Antibody Fv variants against ribosome hibernation promoting factor

The target is ribosome hibernation promoting factor from Planctomycetota.

Target sequence: MQVIVSARHGQLSAATQERVTEKVEKLRRFFDRITRIEVTVNLENREAPNVEVCVSAEHTSDFVASDTGELSAALDSVIHKLEQQLRKHKEKIQDGHRKPGRKQLEPPSVGDTGDDGEAEQ

Starting Fv, with VH and VL each numbered sequentially: VH: QVQLVQSGAEVKKPGASVKVSCKASGYTFTSSYMNWMRQAPGQGLEWMGWIHAKNGDTTYADKFQGRVTFTLDTSISTAYMELSRLRSDDTAVYYCARTGPITIVNVIDYWGQGTLVTVSS VL: DVVMTQSPLSLPVTLGQPASISCRSSQSLVTRFGYRLLHWYLQKPGQSPQLLIYLASERYSGVPDRFSGSGSGTDFTLKISRVEAEDVGVYYCMQNMQFPYTFGQGTKLEIK

The two are predicted to dock like this:
């Protein structure tokens, strides 16, 4: 999983970049097919930066969220929004695997145990 | 002064394994990925994969999955690449290379001197 | 895998003249936020590769300003405004947009 952390109209300290990276890497726990997380921080207003995060994963469209505010709080808000998107995506995949009328070709309830298997011997 | 010093050249028979070491100095070893590439004689460069020097997380190129293993000894700032079940077409110069302080995009910015591995009967 | 195609593969150049190397990818190398994940390396004879240009157009520390990179999407170019003897070697483009990371075939620059 590749993580890209960048800033516009300013610079982030190495320590801040590391903390941002550590926070967004936790999104891997919610979806194991993530291939890249891209973070951009717009520092045009240093007191209330804008944080945007894009999560790329296998076989799906990107997940994107943004927020503005104090950097740590804005980032936490963005991560929460992405967790919700990832959760909804997982539910959609799981519901798509459930089909009505998924019936067994089981024998009648009488005599179920006797025959269908592999006769040993 | 970043340095990546690799172990010496090796001659192996088909079916054997080789383990190449890469000792890092001049930077914080645990702050980056260590990449492994190879270059067959007169050929281009091929990325084999990488290992995160802090937590040991690996990504292997599919071509090498199941034959290559990356390991670390962080106490001596050293990375290792082991390639098993060697074939004659594994004859190449093997390089370690770090991702540099341009952490935004994990750019490979410094390469070891290379280790020639010759596989012949 | 992202296929990286360089042209030309052999580039003889007269000292002091410009040189241009093309790199084309089988997929876009531009991220959602506009980063171009294409990098250029030079491997001088008998040496390891060294980084020249990263993010399509950014010169690495210590690289002379006669080297420049451009392009976006799938088409990228490395230019040398005035070739010097020390520029001899094999030039590689490289992408780190998707695993596995892949290199172009290489362009061998030689002095005529």
């Amino acid at each position: 999983m590749q993580v890209i952390v960048s800033a516009r109209h300013g610079q982030l300290s190495a320590a801040t970049q590391e903390r941002v990276t550590e926070k967004v890497e936790k999104l891997r726990r919610f979806f194991d097919r993530i291939t890249r997380i891209e973070v951009t921080v717009n520092l045009e207003n240093r007191e209330a930066p804008n944080v945007e995060v894009c999560v790329s994963a296998e076989h799906t469209s990107d997940f994107v969220a943004s927020d503005t505010g104090e950097l740590s709080a804005a980032l936490d808000s963005v991560i929460h929004k992405l967790e919700q998107q990832l959760r909804k995506h997982k539910e959609k995949i799981q519901d798509g695997h459930r089909k009505p009328g998924r019936k067994q070709l089981e024998p009648p309830s009488v005599g179920d145990t006797g025959d269908d298997g592999e006769a040993e011997q | 002064q970043v340095q990546l010093v690799q172990s010496g050249a090796e001659v192996k028979k088909p079916g054997a394994s080789v383990k190449v070491s890469c000792k890092a100095s001049g930077y914080t070893f645990t702050s980056s990925y260590m990449n492994w590439m190879r270059q067959a004689p007169g050929q281009g460069l091929e990325w084999m994969g990488w290992i995160h020097a802090k937590n040991g997380d690996t990504t292997y190129a599919d071509k090498f999955q199941g034959r290559v293993t990356f390991t670390l000894d962080t106490s001596i700032s050293t990375a290792y690449m082991e390639l098993s079940r060697l074939r004659s077409d594994d004859t190449a110069v093997y390089y370690c290379a770090r991702t540099g302080p341009i952490t935004i995009v994990n750019v490979i910015d410094y390469w070891g001197q290379g280790t020639l591995v010759t596989v012949s009967s | 895998d992202v296929v990286m195609t360089q042209s030309p593969l052999s580039l003889p150049v007269t000292l002091g003249q410009p040189a241009s190397i093309s790199c084309r990818s089988s997929q876009s190398l531009v991220t959602r936020f506009g980063y171009r994940l294409l990098h250029w390396y030079l491997q001088k004879p008998g040496q390891s590769p060294q980084l020249l240009i990263y993010l399509a157009s950014e010169r690495y520390s210590g690289v002379p300003d006669r080297f420049s990179g451009s392009g976006s999407g799938t088409d990228f170019t490395l230019k040398i405004s005035r070739v010097e003897a020390e520029d001899v070697g094999v030039y590689y483009c490289m992408q780190n947009m998707q695993f596995p990371y892949t290199f172009g075939q290489g362009t061998k620059l030689e002095i005529k």

All structures and effects described here come from computational prediction, and none has been measured.

1. The first variant carries VL L37E in CDR-L1. The starting design, which serves as the baseline, cannot be placed reliably on the target, so the partners of VL L37 are unknown. The modelled interaction gets weaker. Placement remains uncertain, and no contact explains the cost of the added charge.

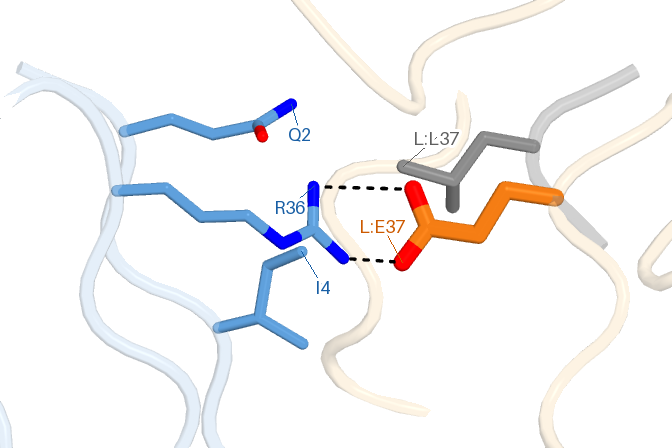
VL L37E is shown with target Q2, I4 and R36, the old side chain in gray, the new one in orange and target residues in blue. Dashes in these pictures mark polar contacts in a single prediction; a bond that most other predictions lack is treated as absent in the text.

2. VL T31W puts a bulky aromatic into the same loop, replacing a threonine whose contacts are also undefined. The edit is predicted to diminish binding. With no dependable arrangement of either complex, the reason is unclear.

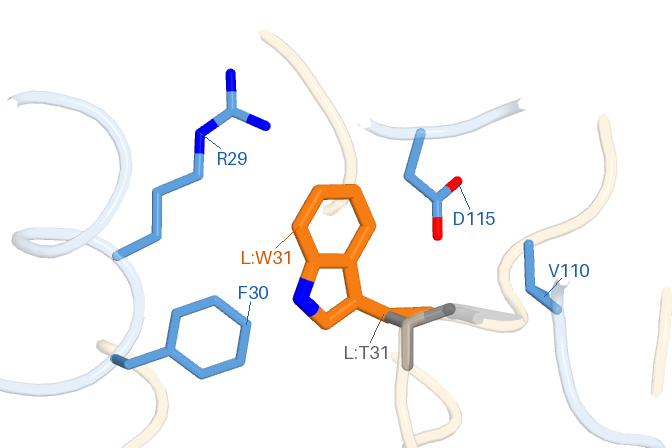
VL T31W appears with target R29, F30, V110 and D115, the old binder laid onto the new pose.

3. VL Y35K exchanges a CDR-L1 tyrosine, again without assignable partners, for lysine. The modelled interaction gets much stronger, and this variant becomes the baseline. VL K35 rests against target I4. Its flexible hydrocarbon stem may fit beside this strand more easily than a rigid ring.

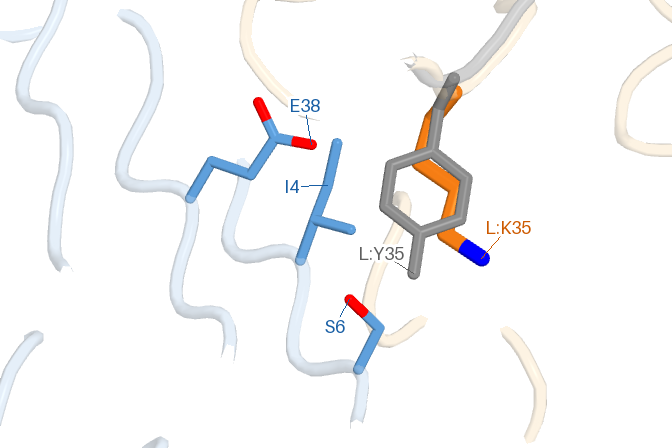
VL Y35K is shown with target I4, S6 and E38.

4. VL Y101F removes the hydroxyl from a CDR-L3 residue that grazes target Q2. This is predicted to boost binding and is carried forward. The ring still only brushes Q2, but VH W50 now lies against that glutamine and VH N106 hydrogen-bonds to it. VL F99 meets target M1, while VL R32 leaves target V64. Losing the hydroxyl may let neighbouring residues settle around the target's N-terminus.

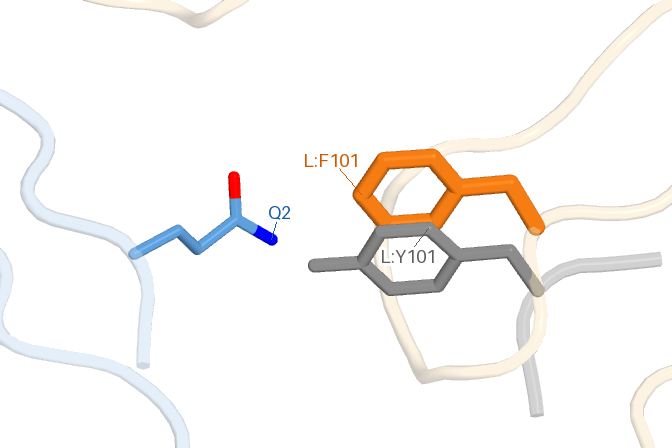
VL Y101F is drawn beside target Q2.

5. VL F101L replaces that ring, lightly touching target Q2, with a branched aliphatic side chain. The modelled interaction weakens. Leucine finds no lasting partner, and VH N106 loses its hydrogen bond to Q2, suggesting that phenylalanine helps support the surrounding loops.

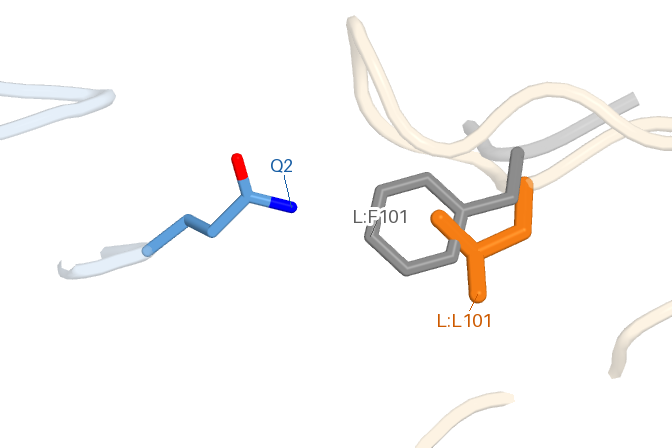
VL F101L is drawn beside target Q2.

6. VH N106Y/VL F101P alters the same phenylalanine along with a CDR-H3 asparagine that hydrogen-bonds to target Q2 and the V3 backbone. Together the edits are predicted to diminish binding. The tyrosine lies against target M1 and Q2 without those bonds, and the proline makes no stable contact. VH W50 and VL F99 lose their N-terminal contacts, although VL T31 and R32 reach target R36 and V64, respectively. Either lost hydrogen bonding or the missing VL ring could be responsible.

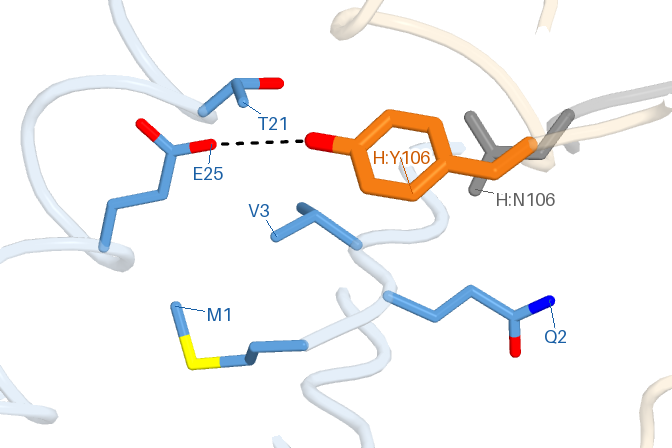
VH N106Y is shown with target M1, Q2, V3, T21 and E25.

7. VH T103S trims a methyl group from a CDR-H3 residue with no consistent target partner. The modelled interaction is essentially unchanged, and the baseline stands. The serine backbone hydrogen-bonds to Q17 in the target helix, and VL R32 regains target V64, apparently to little net effect.

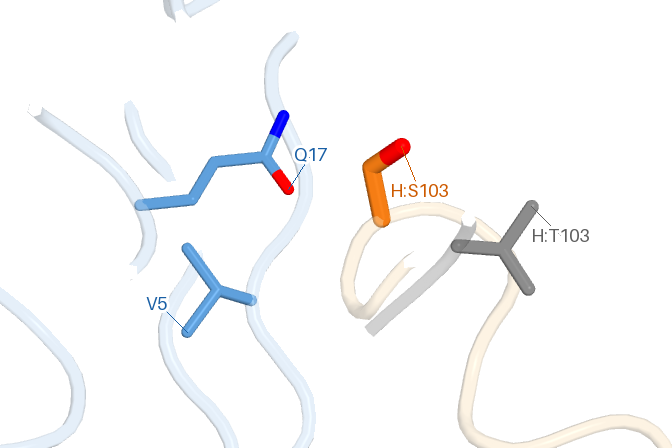
VH T103S appears with target V5 and Q17.

8. VL V30L lengthens a CDR-L1 side chain that does not steadily engage the target. Predicted binding stays about level, so the edit is not kept. VL R32 again reaches target V64, but leucine is as unengaged as valine, which probably explains the tolerance.

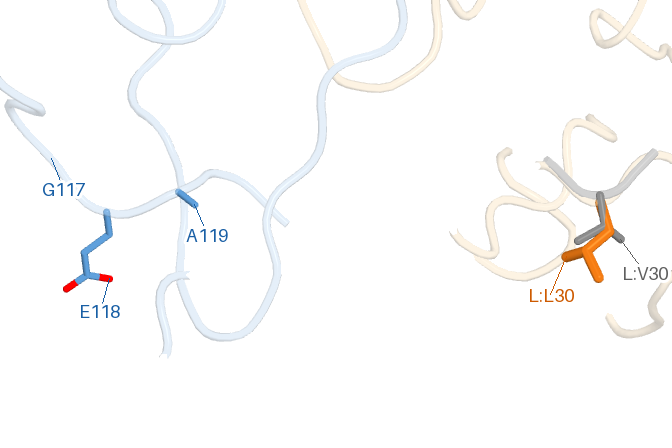
VL V30L appears with target G117, E118 and A119.

9. VH W50R/VL L37I changes the CDR-H2 tryptophan lying against target Q2 and the leucine lying against target I4. The modelled interaction gets much weaker. Arginine hydrogen-bonds to the target M1 backbone, while isoleucine only skims I4. A new salt bridge from VL R32 to target D62 and contacts from VL M97 and F101 to Q2 do not compensate. Poorer packing is the likely cause, though the edits' shares cannot be separated.

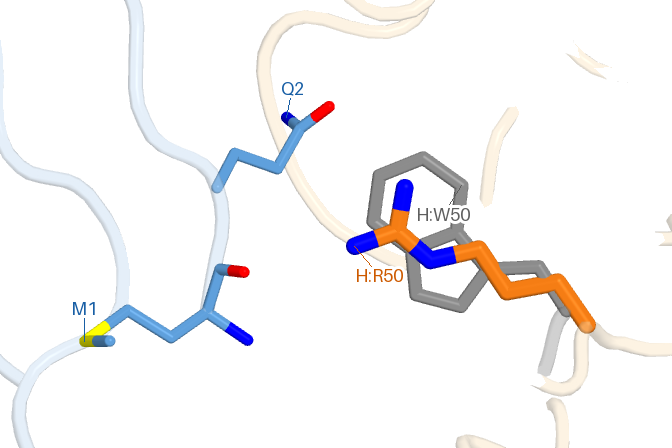
VH W50R is shown with target M1 and Q2.

10. VH Y33D/VL R32Q replaces a CDR-H1 tyrosine hydrogen-bonded to the target M1 backbone, and an arginine that leans on target C54 and bonds through its own backbone to target E38. The pair is predicted to diminish binding sharply. Aspartate makes no lasting contact, and glutamine keeps only C54, although VH W50 gains packing with M1 and VL F101 with target Q2. Aspartate is probably too short to reach M1, but either edit may contribute.

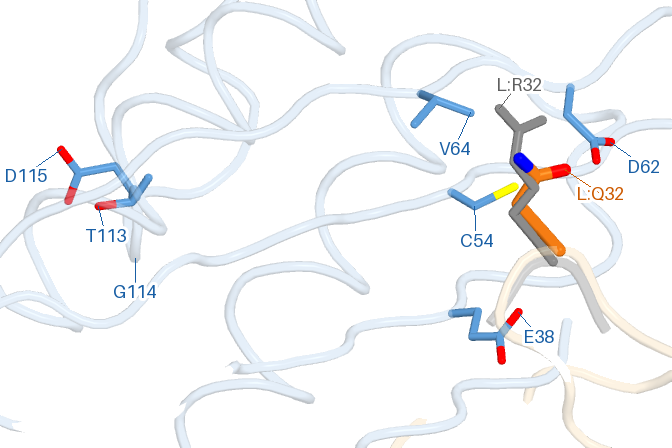
VL R32Q is shown with target residues including E38, C54, D62 and V64.

11. VL R32S/G34E shortens the same arginine beside target E38 and C54 and adds an acid at a glycine without regular target contact. The modelled interaction becomes far weaker. Serine keeps C54 and hydrogen-bonds to target D62, but the E38 bond disappears, as does that between VH Y33 and target M1. The new glutamate finds no partner. A more negative loop may suit this acidic surface poorly, or losing glycine may strain the turn.

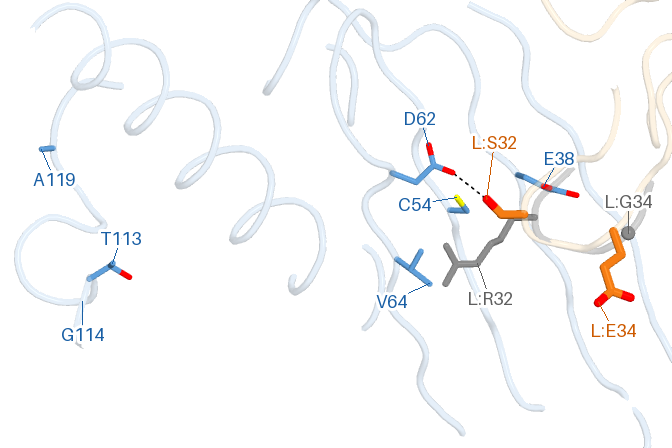
VL R32S/G34E is drawn with target residues including E38, C54, D62 and V64.

12. VL F33N substitutes a small amide for a ring that spans target E38, V39, T40, E52, V53 and C54, at a position whose backbone bonds to E38. The edit is predicted to diminish binding greatly. Asparagine hydrogen-bonds to target S6, R8 and T40 but packs against only E38 and T40. VL R32 gains a salt bridge to target E52, and VL T31 loses its packing against E38. The new polar contacts seem unable to replace broad aromatic coverage of the sheet.

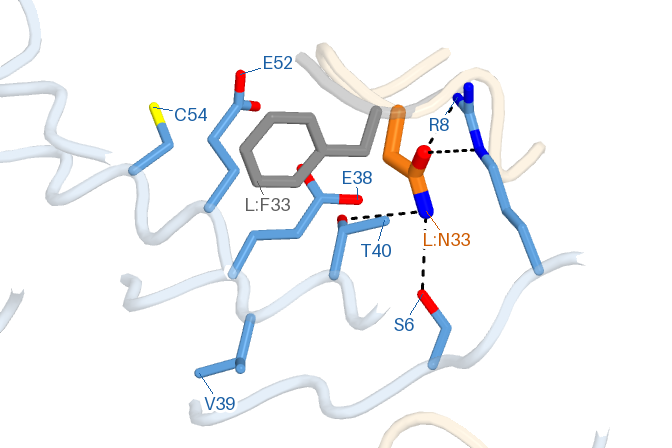
VL F33N appears with target S6, R8, E38, V39, T40, E52 and C54.

13. VL F99W enlarges the CDR-L3 ring that rests on target M1. The modelled interaction gets weaker. Tryptophan lies against target T35 instead, and VH N106 loses its bond to target Q2. The added bulk may disturb the fit around the N-terminus.

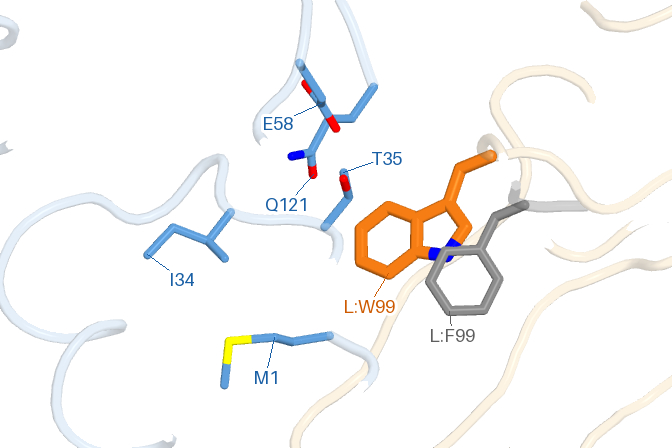
VL F99W is shown with target M1, I34, T35, E58 and Q121.

14. VH T99S/I102V shrinks two CDR-H3 residues, neither in sustained contact with the target. The combination is predicted to boost binding and is kept. VH V102 nestles against target V3 and V5 and forms a main-chain hydrogen bond with V5, while VH S99 stays unengaged. VH T103 reaches target Q17, and VL R32 meets target V64. Smaller side chains may let the loop pair with the target strand, though neither edit is tested alone.

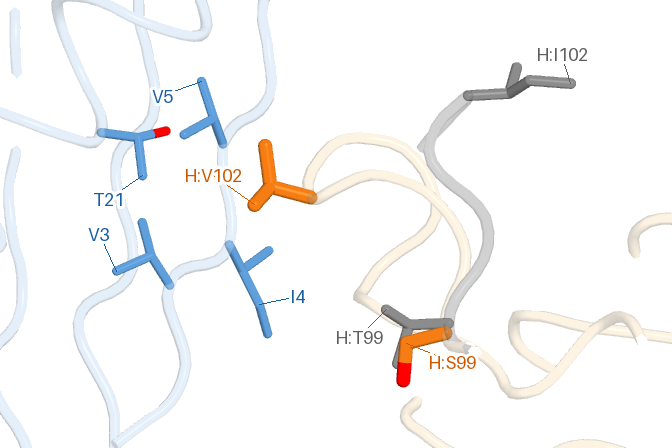
VH T99S/I102V appears with target V3, I4, V5 and T21, the old binder laid onto the new pose.

The best design combines VL Y35K/Y101F with VH T99S/I102V. Its modelled interaction is much stronger than that of the start, and its interface is predicted with confidence.

Final Fv: VH: QVQLVQSGAEVKKPGASVKVSCKASGYTFTSSYMNWMRQAPGQGLEWMGWIHAKNGDTTYADKFQGRVTFTLDTSISTAYMELSRLRSDDTAVYYCARSGPVTIVNVIDYWGQGTLVTVSS VL: DVVMTQSPLSLPVTLGQPASISCRSSQSLVTRFGKRLLHWYLQKPGQSPQLLIYLASERYSGVPDRFSGSGSGTDFTLKISRVEAEDVGVYYCMQNMQFPFTFGQGTKLEIK

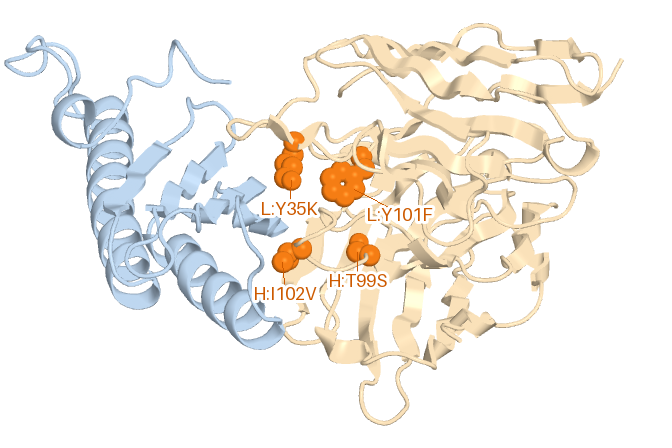
The whole final complex is shown with the target in pale blue, the binder in pale orange and side chains that differ from the start as orange spheres.

Against this target, the predictions favor a binder that covers the sheet and encloses the N-terminal strand. The sheet calls for an aromatic at VL F33, flanked by polar VL T31 at target E38 and long VL R32 over target C54 and V64. Around target M1 and Q2, the preferred arrangement has aromatics at VH Y33 and W50, a hydrogen-bonding amide at VH N106, and phenylalanines at VL F99 and F101. Aliphatic VH V102, VH V105 and VL L37 cover target V3 to V5, and VL K35 is much preferred to tyrosine, although its contact with target I4 does not persist in the final model. VH K54 and D57 form salt bridges with E22 and R28 of the target helix, but no variant tests them.

The predictions argue against trading aromatic packing for polar contacts, adding acids to CDR-L1, placing tryptophan at VL T31 or F99, and removing the ring of VL F101. The preferences at VH Y33, W50 and N106 and at VL R32 and G34 are less certain, because they rest on paired edits.